# Editing a minibinder against a YhbY-family protein

The target was a putative RNA-binding protein of the YhbY family from Rhodocyclaceae.

Target sequence: MLDITSEQRRALRARAHGLNPVVSIAQNGLSESVMREIARSLDSHELIKIRVYNDLREEREAYLKAICDQLDAAPVQHIGKLLVVWRPATEETAPTKARPAARRARAEPRRSKRSFQN

Starting binder: SAAETIASVFRKNGVDEELIEIVYDFELEVERGPYGEKGLTDGEIMLKWLKSDYPEKYQILKNNPEKLKEIAQQ

All structures and binding effects described here were predicted by computation, and none was measured.

## Trial 1: F26L and Y35F

The binder's F26, in helix 2, rested on target I79, while its loop residue Y35 touched target L82 and hydrogen-bonded to the backbone of I79 and K81. Predicted binding was weaker, leaving the starting design as the incumbent. The variant could not be placed reliably; losing either the ring at 26 or the hydroxyl at 35 may have been responsible.

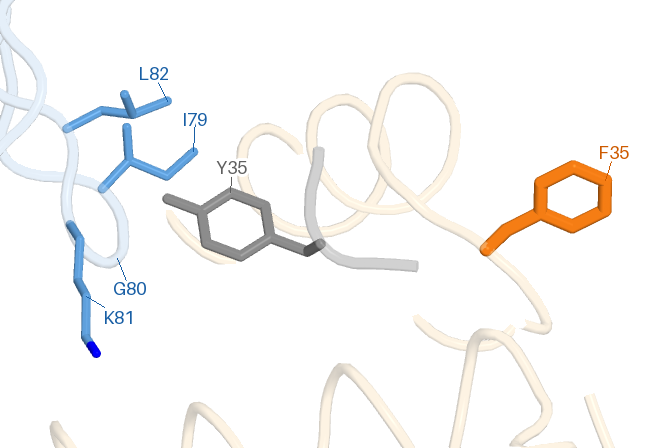
Y35F overlaid on the earlier pose near target I79 to L82, with the old side chain gray, the new one orange and target residues blue. In every panel, a dashed line is a polar contact in that particular model; the text counts only contacts that most of the models share.

## Trial 2: R32L and G33N

In helix 2, binder R32 touched target H17 and hydrogen-bonded to N20 and the L19 backbone, but lay near the positive K49. The binder's loop residue G33 had no steady partner. Computed binding went up sharply, and this design became the incumbent.

In a shifted pose, L32 packed against target P21 and made a backbone hydrogen bond to R51. Binder N33 touched target L82 and took over the bonds that binder Y35 had made to the I79 and K81 backbone. Relieving charge repulsion and anchoring the loop could both have helped.

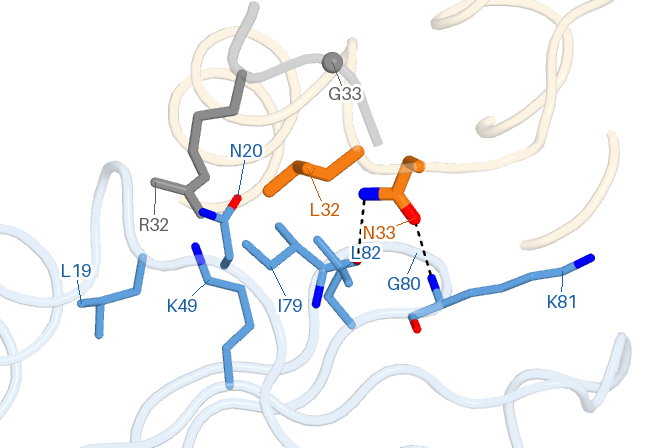
R32L and G33N, with the old binder overlaid on the new pose, near target N20, K49, I79 and K81.

## Trial 3: D25H and E29S

Both acids sat in helix 2: D25 formed a salt bridge with target R13 and a hydrogen bond with Q77, and E29 did likewise with target K49 and H17. The variant was far inferior by the score. No dependable pose emerged, probably because acids complementing the target's positive surface were gone.

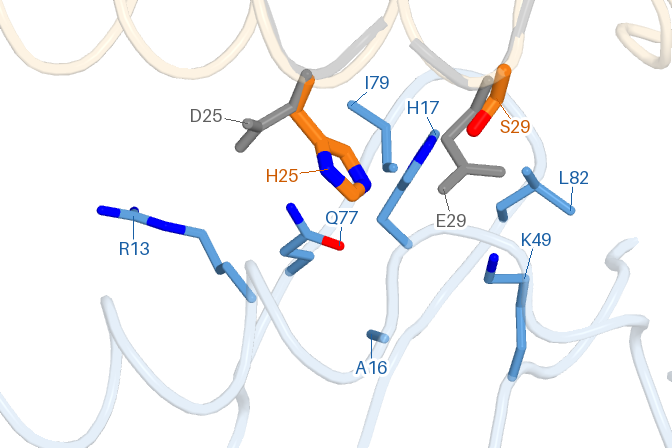
D25H and E29S overlaid on the earlier pose near target R13, H17, K49 and Q77.

## Trial 4: L28F and Y54N

Binder L28, in helix 2, lay against target H17, and the loop residue Y54 against target R57. Predicted binding was much weaker. The placement was uncertain, so crowding at 28 and lost aromatic packing at 54 were only possible explanations.

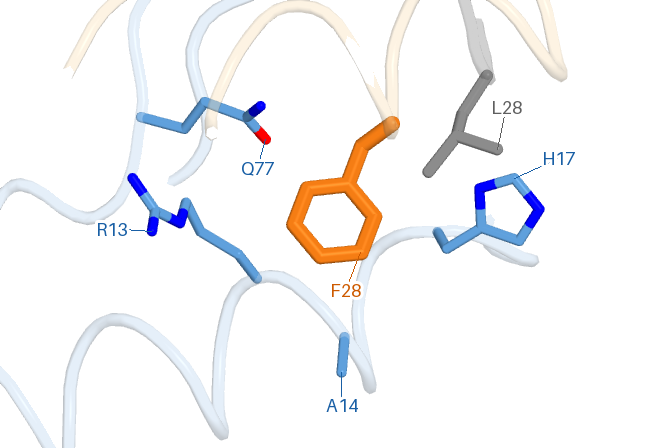
L28F beside target R13, A14, H17 and Q77.

## Trial 5: E18D and I22E

In helix 2, E18 had no steady contact and I22 only grazed target H78. The pair proved superior by the score and was carried forward. Binder D18 remained unengaged, whereas E22 formed a salt bridge with target R57. Binder Y54 gained a hydrogen bond to that arginine, and Y35 lost one to target R60. The new charge pair was a plausible cause, although neither edit was tested alone.

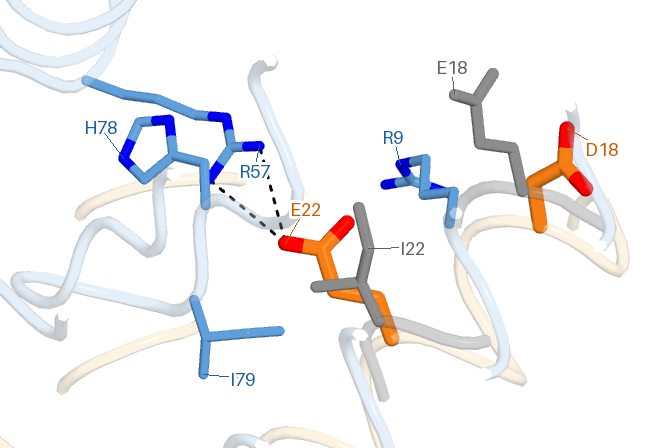
I22E and E18D with target R9, R57, H78 and I79.

## Trial 6: F26V and E29R

Binder F26 covered target I79 and G80, while E29 engaged target H17 and K49. Computed binding went down steeply, with no trustworthy pose. Arginine probably repelled K49, and valine may have been too short to replace the ring.

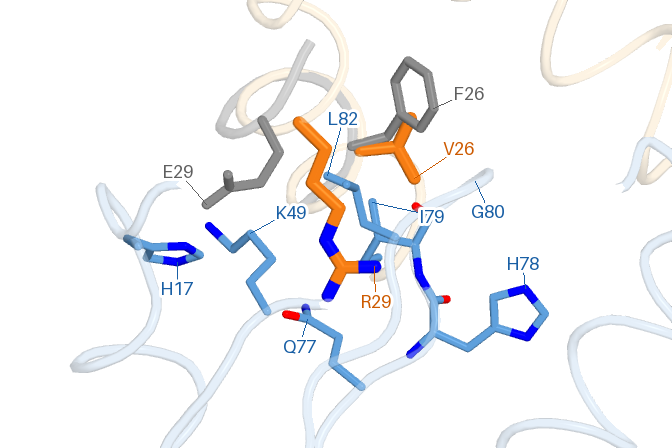
F26V and E29R overlaid on the earlier pose near target H17, K49, I79 and G80.

## Trial 7: N33R and P34S

In the binder's loop, N33 bonded to the target backbone at I79 and K81, and P34 nestled against target R51, Y53 and K81. The result was inferior by the score. R33 found no steady partner, and S34 made only a backbone hydrogen bond to target R51, which apparently could not replace the lost anchoring and packing.

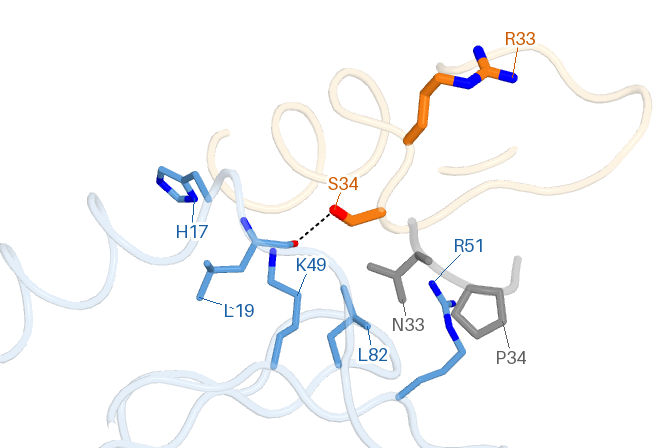
N33R and P34S, with the old binder overlaid on the new pose, near target K49, R51 and L82.

## Trial 8: E22F and P34Q

Binder E22 paired with target R57, and P34 touched target R51, Y53 and K81. Predicted binding became far weaker, and the complex was poorly defined. Phenylalanine could not preserve the salt bridge, and removing the rigid proline may have loosened the loop.

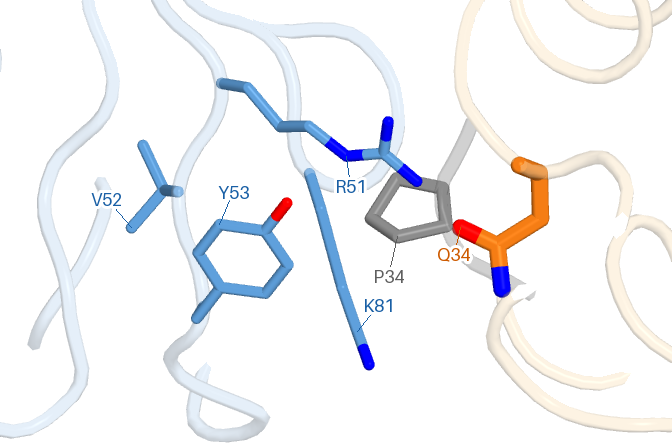
P34Q beside target R51, V52, Y53 and K81.

## Trial 9: E29H and D53V

Binder E29 held target H17 and K49, while D53, in helix 3, formed salt bridges with target R57 and R60. Computed binding fell a long way. No reliable arrangement was found, plausibly because two separate basic patches lost their acidic partners.

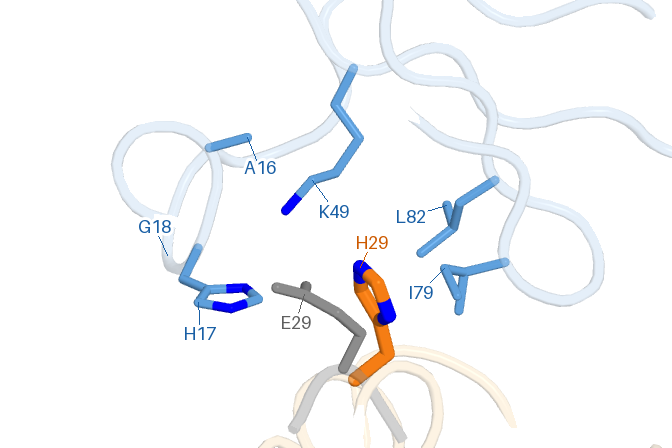
E29H overlaid on the earlier pose near target H17, K49 and L82.

## Trial 10: Y35L and D53Y

Binder Y35 leaned on target G80 and K81, and D53 paired with target R57 and R60. By the score, this variant was far inferior. Its pose was unresolved, but tyrosine lacked the charge to match the arginines, and leucine may have fitted poorly where a flat ring had lain.

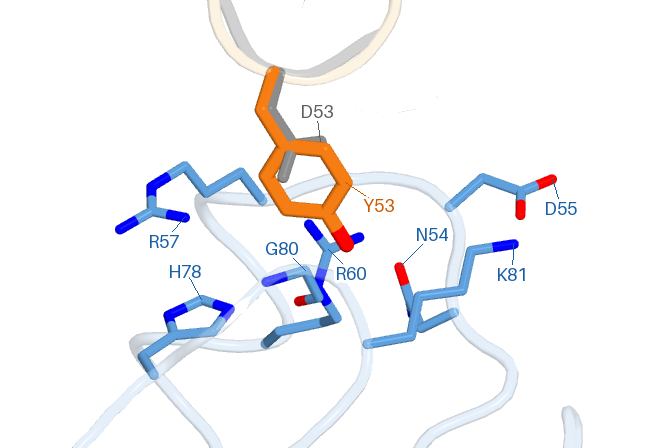
D53Y overlaid on the earlier pose near target D55, R57 and R60.

## Trial 11: L28N and N33E

Binder L28 touched target H17, while N33 touched target L82 and bonded to the I79 and K81 backbone. Predicted binding was stronger, making this the incumbent.

N28 still met target H17. E33 kept the bond to target K81 and packed against G80 and L82, while binder E22, E29 and L32 gained packing on target I79, L82 and P21, respectively. A snugger fit and added negative charge near a basic surface may have helped, though the two edits' shares could not be separated.

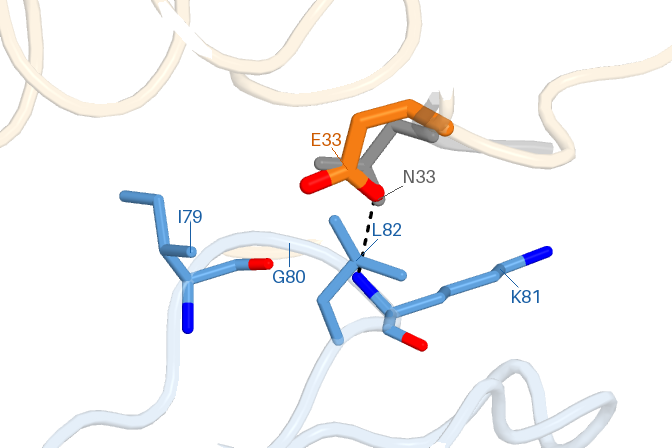
N33E beside target I79, G80, K81 and L82.

## Trial 12: L32R and E33R

Binder L32 contacted target P21, K49 and R51, and E33 sat against target G80 to L82. Computed binding went down heavily. R32 again bonded to target N20 but lay near the like-charged K49, R33 had no stable contact, and binder P34 lost its packing. The added positive charge probably pushed the loop out of place.

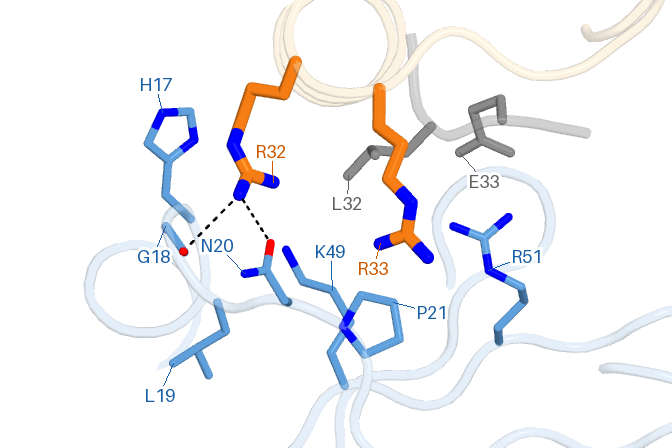
L32R and E33R, with the old binder overlaid on the new pose, near target G18, N20, P21 and K49.

## Trial 13: E22R and F26W

Binder E22 bridged to target R57 and touched I79, while F26 covered target I79 and G80. Predicted binding was far weaker, with no convincing placement. Charge reversal likely repelled R57, and tryptophan may have been too bulky.

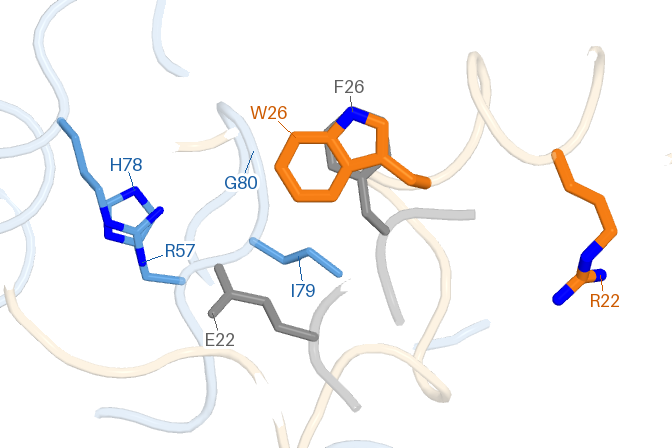
E22R and F26W near target R57, H78, I79 and G80.

## Trial 14: N28E and Y35E

Binder N28 rested on target H17, and Y35 on target G80 and K81. The design came out far inferior by the score. E28 gained a hydrogen bond to target H17 and E33 a salt bridge to target R51, but E35 was unengaged and L32 lost target P21 and R51. The new polar contacts apparently did not offset the lost packing.

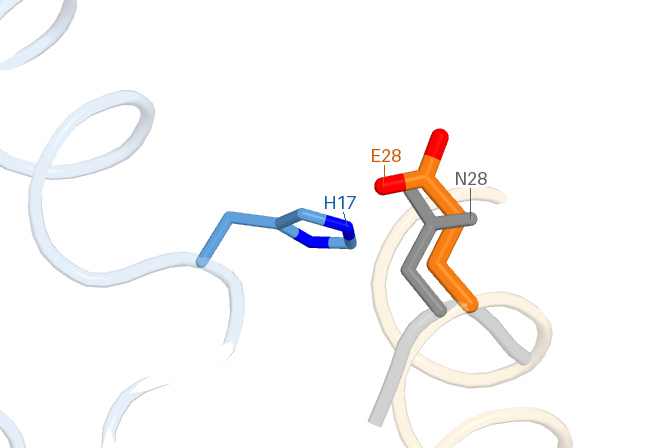
N28E beside target H17.

## Trial 15: E21P and L32I

In helix 2, E21 only brushed target R13, whereas L32 engaged target P21, K49 and R51. Computed binding dropped sharply. The new proline had no steady contact, I32 touched only target L82, and binder S52 lost its bond to the target D55 backbone. Proline may have distorted the helix, and isoleucine, branching nearer the backbone, may have fitted leucine's site poorly.

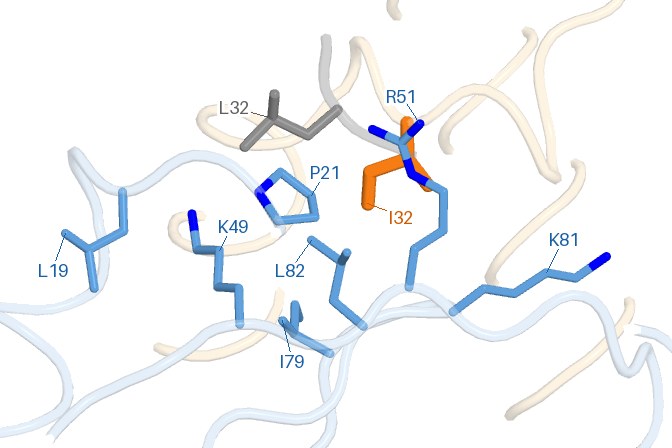
L32I among target P21, K49, R51 and L82.

## Trial 16: E33L and Y35R

Binder E33 and Y35 both met target G80 and K81, with E33 also touching L82. Predicted binding was much weaker. Neither replacement held a steady contact, and binder L32 lost target P21 and R51. Leucine's side chain could not hydrogen-bond and arginine brought an unfavorable charge, so the loop probably lost its anchorage.

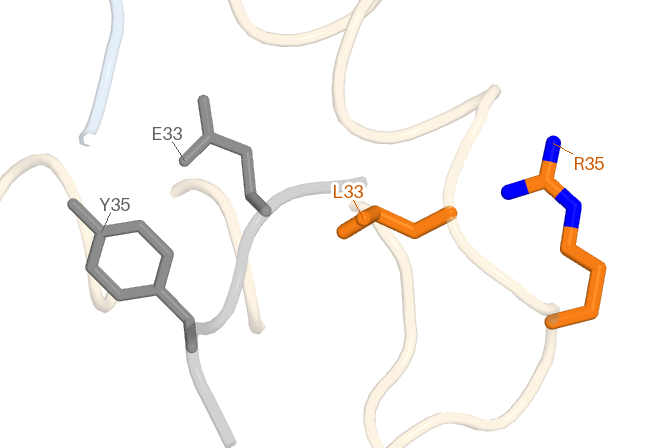
E33L and Y35R, with the old binder overlaid on the new pose and no target residue close enough to draw.

## Trial 17: W49L and Y54Q

Binder W49, in helix 3, lightly touched target I79 and G80, and Y54 skimmed target R57. Computed binding went far down, and no pose was credible. Such faint contacts did not explain the loss; the rings may have supported the binder's own fold.

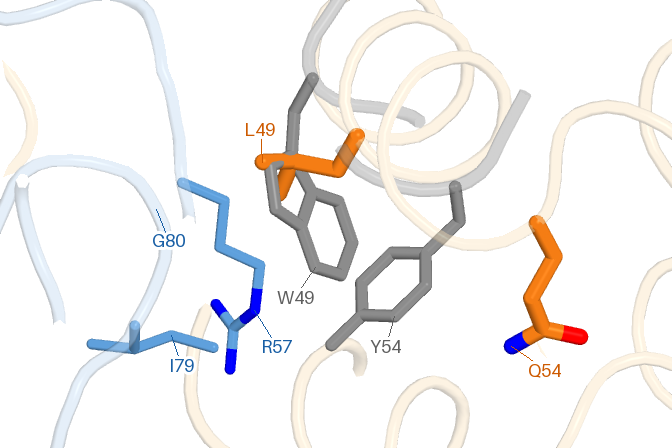
W49L and Y54Q overlaid on the earlier pose near target R57, I79 and G80.

## Trial 18: E22Q and P34Q

Binder E22 engaged target R57 and I79, and P34 lay against target R51, Y53 and K81. The variant was far inferior by the score. Q22 kept the packing but lost the salt bridge. Q34 gained hydrogen bonds to target V52 and K81 but left Y53, and binder L32 lost target P21 and R51. Lost charge, an altered loop shape, or both could have been responsible.

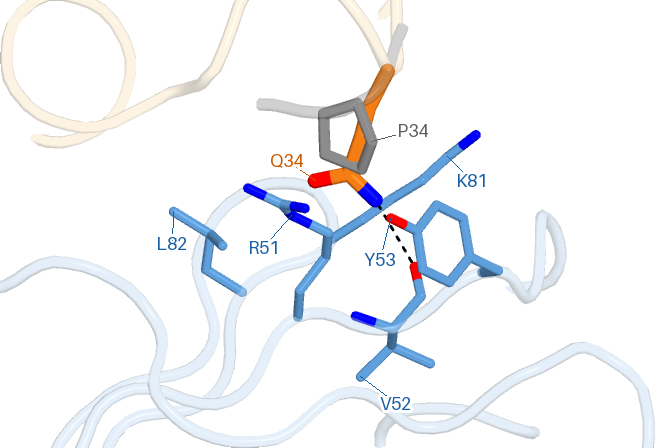
P34Q among target R51, V52, Y53, K81 and L82.

## The final design and what the predictions favored

The best design came from trial 11. It carried E18D, I22E, L28N, R32L and G33E, with a confidently modelled interface and far stronger predicted binding than the start.

Final binder: SAAETIASVFRKNGVDEDLIEEVYDFENEVELEPYGEKGLTDGEIMLKWLKSDYPEKYQILKNNPEKLKEIAQQ

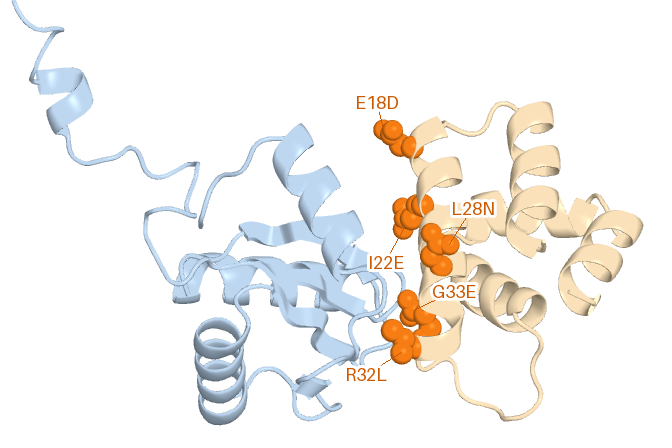
The final complex, with the target pale blue, the binder pale orange and side chains differing from the start as orange spheres.

The predictions favored acids placed opposite the target's basic residues: binder E22 at target R57, E29 at target K49, and D53 at target R60. Binder D25 and S52 added hydrogen bonds to target Q77 and the D55 backbone. Packing came from F26 over target I79 and G80, and from L32 against target P21 and K49, while either leucine or asparagine at binder position 28 could meet target H17.

In the binder's loop, the predictions preferred glutamate or asparagine at 33 to bond to the target backbone, followed by proline and tyrosine for packing. They disfavored variants that put arginine on this face, removed the paired acids, reshaped L32 or P34, or replaced the aromatic residues, including the lightly contacting W49 and Y54. Because every trial paired two edits, each single-position preference remained an inference.